Interviewer: The target is histone acetyltransferase HPA2 from Solibacillus: MNIRILGYKDAEQYHKVRLHGLLNYPTFFSSSYEHENNYTVPEIEQRLRPQADKFTLGAFKESQLIAIATFKRETNAKLNHKGFLVGMYVMPEEREKGVARALVEELLRLLRENEGLEQLHLTVESTNERAIALYESLGFKQYALERHALKVDGNYYDEVWMVKEL

The starting minibinder is: MKKLRFPTTIVYKVKSNSGKDIYLSALGYRAGKNIAGHVAVSKKGKYDSNKGAWVPTGEIEAYFEFTAKSTEDFLRKVEEVVEKAKKEVQ

This is the structural model for those sequences.
Amino acid sequence: MNIRILGYKDAEQYHKVRLHGLLNYPTFFSSSYEHENNYTVPEIEQRLRPQADKFTLGAFKESQLIAIATFKRETNAKLNHKGFLVGMYVMPEEREKGVARALVEELLRLLRENEGLEQLHLTVESTNERAIALYESLGFKQYALERHALKVDGNYYDEVWMVKEL
Amino acid sequence: MKKLRFPTTIVYKVKSNSGKDIYLSALGYRAGKNIAGHVAVSKKGKYDSNKGAWVPTGEIEAYFEFTAKSTEDFLRKVEEVVEKAKKEVQ
């Protein structure tokens, strides 16, 4: 398994994996399949464009993209010590094989030299005990519960906020 | 010696050979013993007061990837890509 930052040439595979998640696991995302299915190729490429303060990691099984995660750093000077992990998704057939752990470990490795970054934040559905346990094992701690964080087809879903000190 | 920390982004606003403004964003990050480089070029840019620089916006007009063996090699290859972009993007 190879983990690397995704670039321009990965746009098609990235889009397929992300759309799969949006369609089949909508409570994992604040965005929607209906919205993103309409993106043009240039829009996907712009979304994916890697920068030191924003990039997407991909895990590959041979040449196949099987998982994604995005890092975003706050850009305002008062907030710049903080960043977020968003858009974590592992293809269902590749779950429970250590892929999500490997993605987060690689992210943390890349961020060690990121000057001035002090906190990595994320949210996860409050009932997703497996994901919460994974993040706790990587040193994230829960610090808030957001009631009704998502509303999907008239149903409400709570999210926990977690942070790792870097 | 001045040090870059990786990952890093370097941005450029330059004139193409046709005299148009073009905007580049070069990402470098450590990949094993090497540095992986990604450069995206756009015809539009926006001043980002937090970065104190013009950053590319809009459609990607050209994109380049390379591997560098050192920080100096990375910087040299970024400059080579900037010069190539000035010729290719109209």

All structures and outcomes here are computed predictions, untested by experiment.

If H38M is made, would you call the result a stronger or weaker binder?

Designer: Stronger, by prediction, so it becomes the incumbent, the design that further mutations build on. On binder strand 3, histidine rests against target P50, while methionine also reaches I5 and G7. A flexible, nonpolar chain plausibly fits that patch better. Elsewhere, binder R5 gains contact with target E113, while binder A40 and P56 let go of target R49.

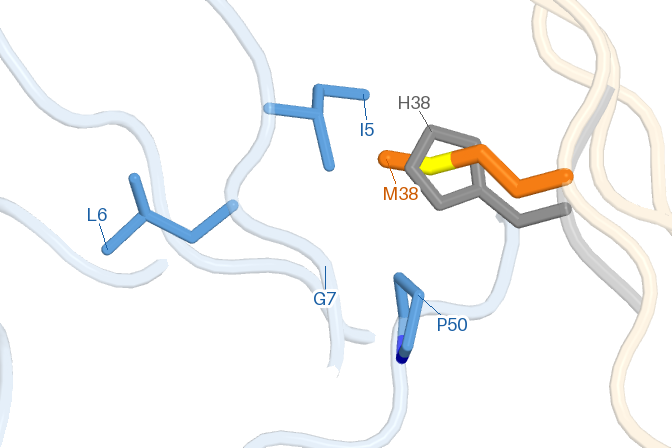
H38M is shown near target I5, L6, G7 and P50, with the old side chain gray, the new one orange and target residues blue. Only one of the repeated predictions is pictured each time, with dashes for its possible hydrogen bonds; the text counts only contacts that most of the models share.

Interviewer: Is Y29M+R30D worth synthesizing if my goal is tighter binding?

Designer: No, it is predicted to bind far worse. On binder strand 2, Y29 lies against target I5 and L110, while R30 makes a backbone hydrogen bond with target R109 and a salt bridge with E113. The mutant cannot be placed reliably. Losing the ring could hurt, as could putting aspartate near glutamate.

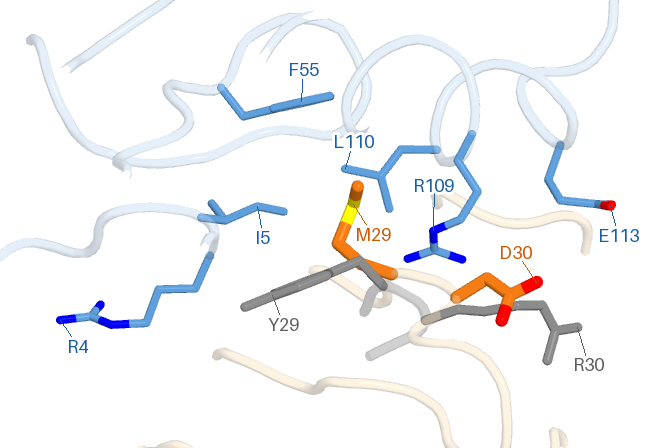
Y29M+R30D is shown with target R4, I5, F55, R109, L110 and E113.

Interviewer: Evaluate Y29M+E59L against the incumbent.

Designer: It is expected to underperform badly, again without a dependable binding mode. Binder E59, in a loop, only grazes target P42 and Q46, so I suspect the loss of the binder's Y29 ring, although neither mutation is isolated.

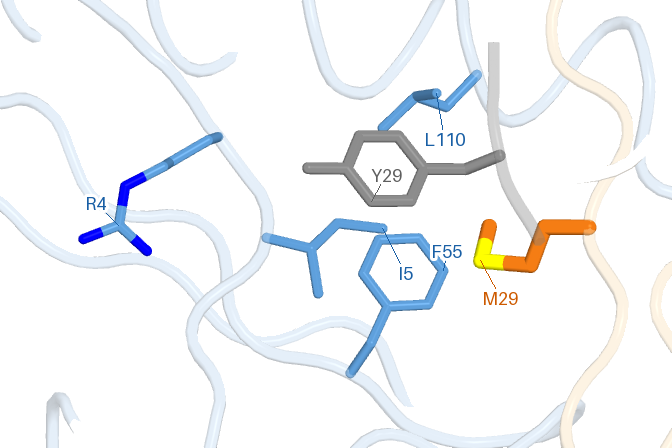
Y29M is shown with target R4, I5, F55 and L110.

Interviewer: Tell me what T9Q+A40I does to affinity.

Designer: It lowers predicted affinity sharply. Binder T9, on strand 1, hydrogen-bonds to the backbone of target A52, and binder A40, on strand 3, sits against target Y8. Both replacements are larger and may crowd the interface, but their contacts are too uncertain to read.

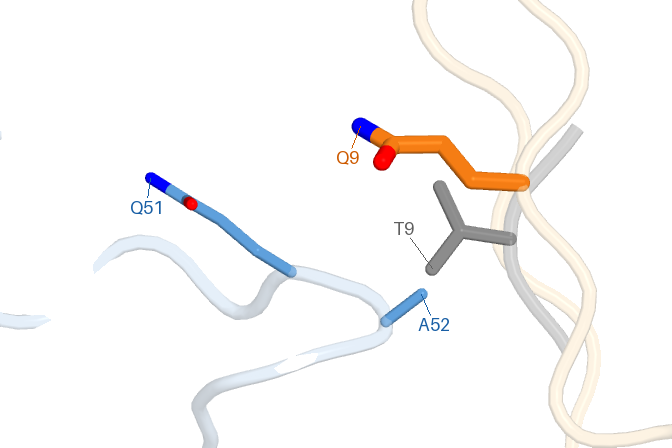
T9Q is shown with target Q51 and A52.

Interviewer: With A40K alone, is the binder stronger or weaker?

Designer: Much weaker in the prediction, with no settled position on the target. The binder's alanine offers target Y8 just a methyl group. Lysine may be too long for that space, and its positive charge may be unwelcome near target R49.

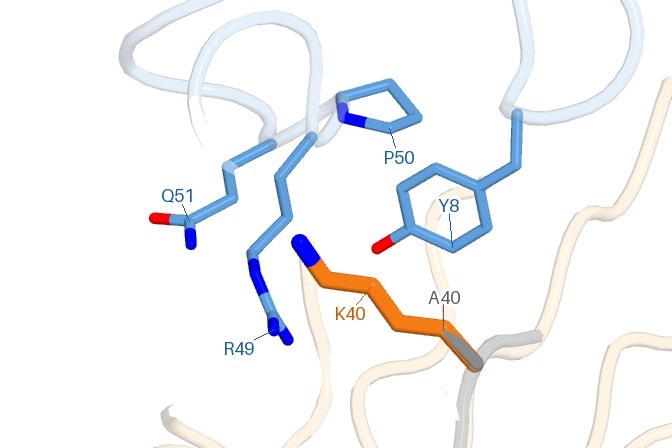
A40K, laid onto the incumbent's pose, is shown with target Y8, R49, P50 and Q51.

Interviewer: Is Y29L+M38W worth making for tighter binding?

Designer: No, it is expected to bind worse. Both binder positions touch target I5, with Y29 also meeting target L110 and M38 meeting target G7 and P50. Shrinking one and enlarging the other may spoil their joint fit, though there is no trustworthy complex to confirm it.

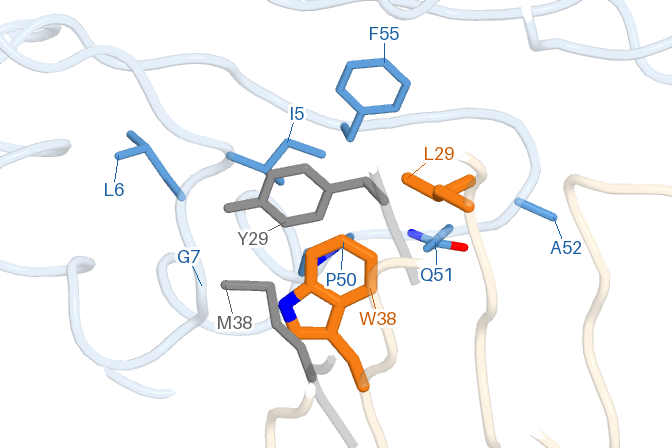
Y29L+M38W is shown with target I5, L6, G7, P50, Q51, A52 and F55.

Interviewer: How does T9F+T57L compare with the incumbent?

Designer: It is predicted to fall far short, and its docking is uncertain. Phenylalanine lacks the hydroxyl that binder T9 offers the backbone of target A52. Binder T57, on strand 5, only brushes target R49, so position 9 seems the likelier cause.

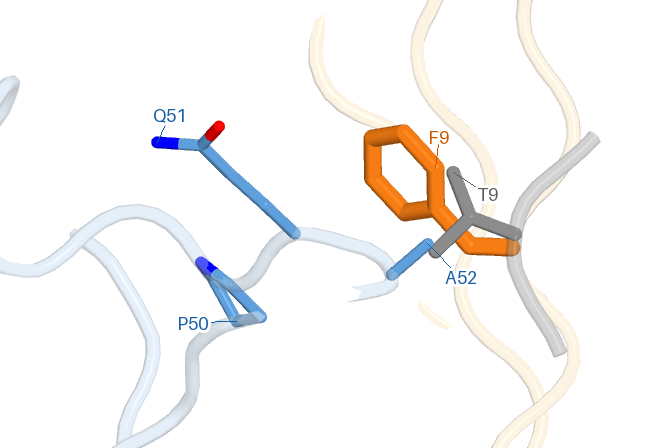
T9F is shown with target P50, Q51 and A52.

Interviewer: What does T9Y by itself do to affinity?

Designer: It greatly lowers computed affinity, leaving no convincing bound arrangement. Tyrosine has a hydroxyl, but at the far end of a bulky ring. I infer that bonding to the backbone of target A52 takes a short polar side chain, which also fits the glutamine and phenylalanine mutants.

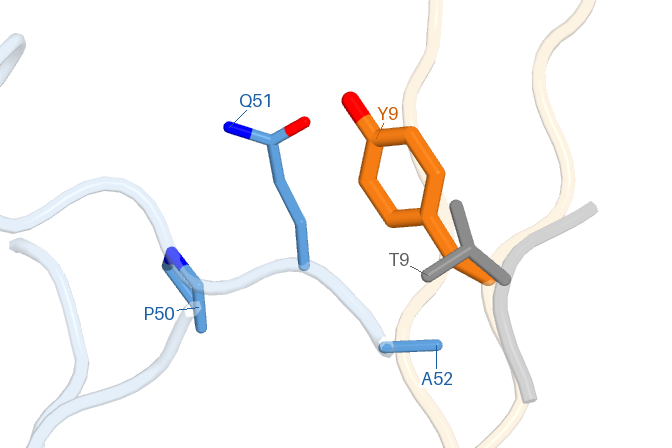
T9Y is shown with target P50, Q51 and A52.

Interviewer: Would E59P give a stronger or weaker binder?

Designer: Stronger, as modelled, and it joins H38M in the incumbent. Glutamate skims target P42 and Q46, and proline skims only Q46. Neighboring binder G58 gains a backbone hydrogen bond to target Q46, while binder N50 loses its bond to the backbone of target T75. Proline restricts the backbone, so it may help by shaping the loop.

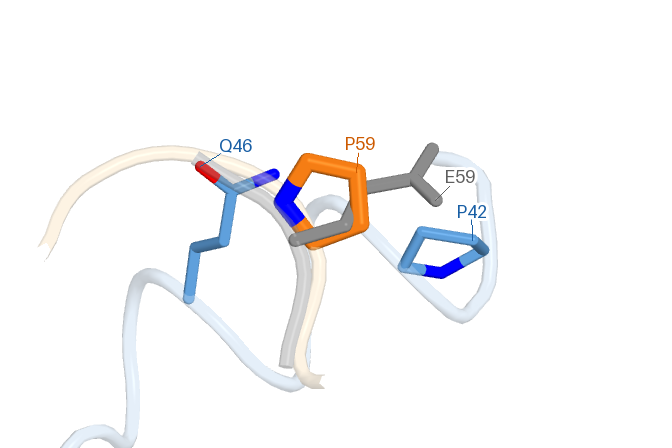
E59P is shown with target P42 and Q46.

Interviewer: Should I synthesize F6V for tighter binding?

Designer: No, predicted binding is far worse. Binder F6, in a loop, hydrogen-bonds through its backbone to target E113, and the mutant has no reliable placement. Valine could make the same bond, so the contacts don't explain this result.

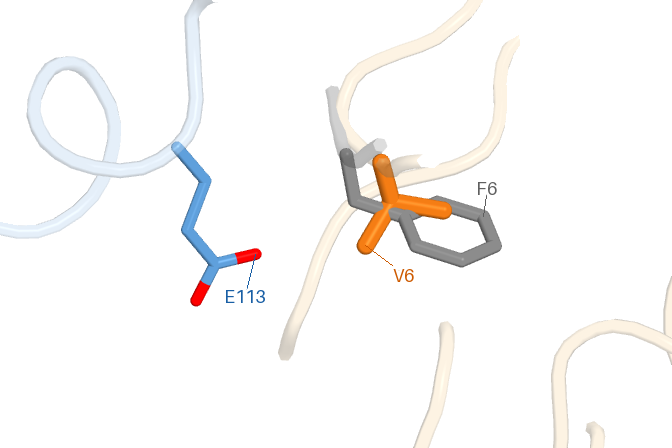
F6V is shown with target E113.

Interviewer: Evaluate I60V+E65T against the incumbent.

Designer: It is predicted to underperform by a wide margin. At binder loop position 60, valine still touches target Y8. On strand 6, however, threonine gives up E65's packing and salt bridge with target K9, and the bond from binder G58 to target Q46 also disappears. The lost charge pair is a plausible cause, but the shorter valine may contribute.

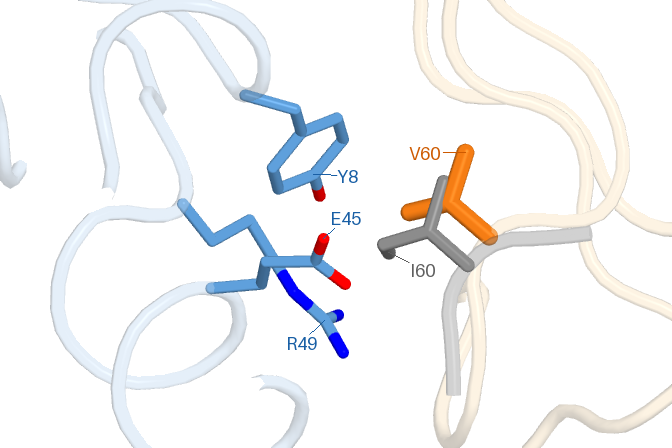
I60V is shown with target Y8, E45 and R49.

Interviewer: Tell me how S25Q changes affinity.

Designer: It lowers modelled affinity steeply. Binder S25, on strand 2, hardly reaches target P50. Glutamine bonds to that residue's backbone and leans on target R49 and Q51, while binder M38 loses contact with P50. Perhaps the longer chain disturbs its neighbor's fit, so added contacts need not mean improvement.

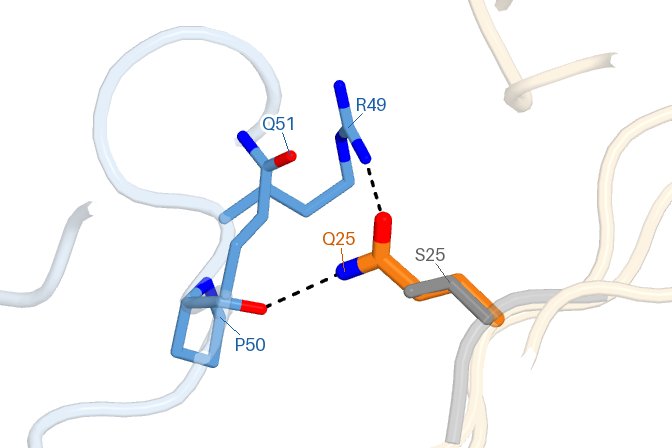
S25Q is shown with target R49, P50 and Q51.

Interviewer: If V11Y+G37T is made, is the result stronger or weaker?

Designer: Stronger, the prediction says, and both mutations enter the incumbent. On binder strand 1, V11 has no lasting target contact, whereas tyrosine is long enough to hydrogen-bond to target Q51. Binder I60 also gains contact with target E45. Position 37, on strand 3, has no consistent target partner before or after, but threonine suits strands better than glycine, so either mutation could help.

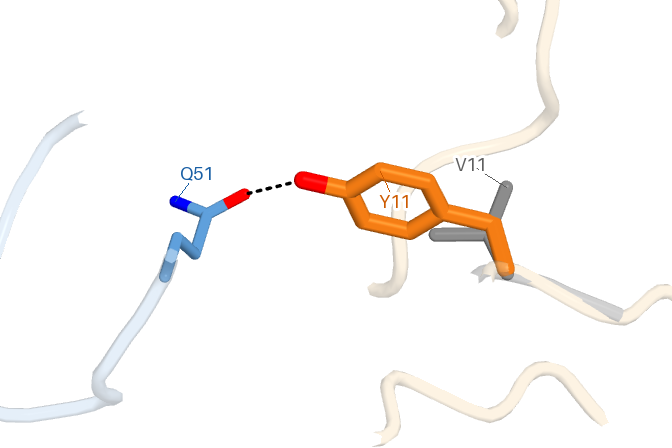
V11Y is shown with target Q51.

Interviewer: Is Y29L alone worth synthesizing for tighter binding?

Designer: No, it is expected to bind far worse, and no clear complex emerges. Leucine is hydrophobic, yet apparently cannot replace the binder's tyrosine against target I5 and L110. A need for the ring's breadth and reach would fit the methionine mutants too.

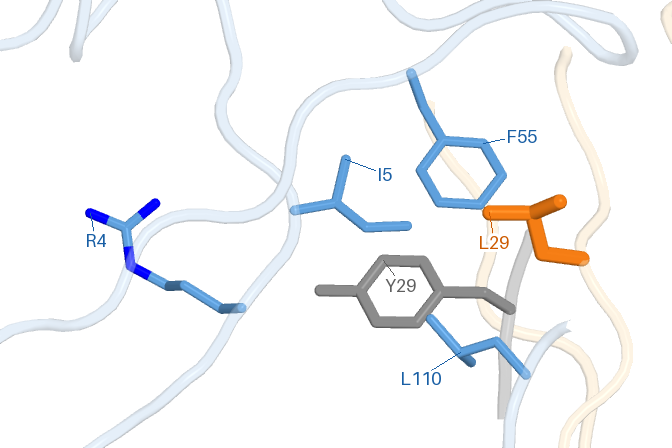
Y29L is shown with target R4, I5, F55 and L110.

Interviewer: How does T8L+M38Q measure up to the incumbent?

Designer: It is predicted to outperform it, and both mutations are kept. Binder Q38 stays against target P50 and trades methionine's packing with target I5 for a hydrogen bond to its backbone. Binder Y29 gains a bond to that backbone too, suggesting this patch welcomes polar partners. On strand 1, binder position 8 only grazes target A52 before and after. The contacts point toward Q38, but the mutations aren't separated.

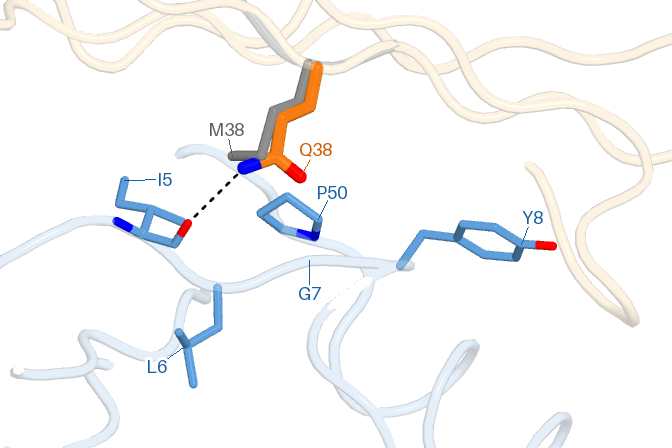
M38Q is shown with target I5, L6, G7, Y8 and P50.

Interviewer: Which design is best overall?

Designer: The one carrying T8L+V11Y+G37T+H38Q+E59P, predicted to be far better than the start: MKKLRFPLTIYYKVKSNSGKDIYLSALGYRAGKNIATQVAVSKKGKYDSNKGAWVPTGPIEAYFEFTAKSTEDFLRKVEEVVEKAKKEVQ

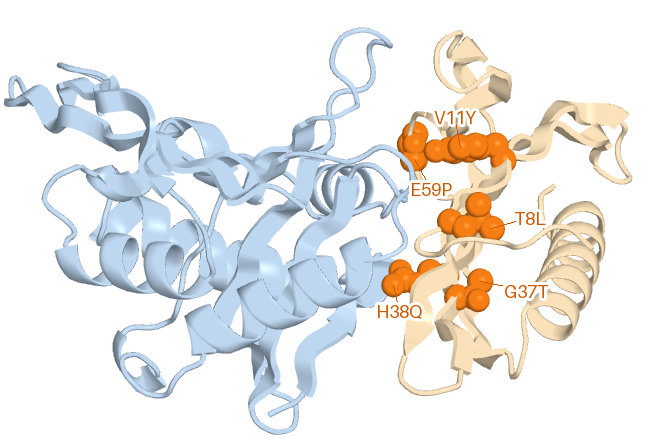
The final complex shows the target in pale blue, the binder in pale orange and the side chains that differ from the start as orange spheres.

Interviewer: What does this target want from a binder?

Designer: The predictions favor tyrosine at binder position 29 against target I5 and L110, and a short, polar threonine at 9 for the backbone of target A52. Binder L27, never varied, covers target I5 and P50 through A52. They also favor designs with hydrogen-bonding Q38 and Y11, though each arrives with a second mutation, and loops carrying F6 and P59.

Around these, the modelled interface pairs opposite charges: binder R5, R30, K51 and E65 meet target E115, E113, D53 and K9, respectively.

The predictions disfavor larger side chains at binder positions 9, 25 and 40, replacing the ring at 29 with an aliphatic chain, and valine at 6. Breaking the salt bridges of binder R30 or E65 also looks risky, though that evidence comes only from double mutants.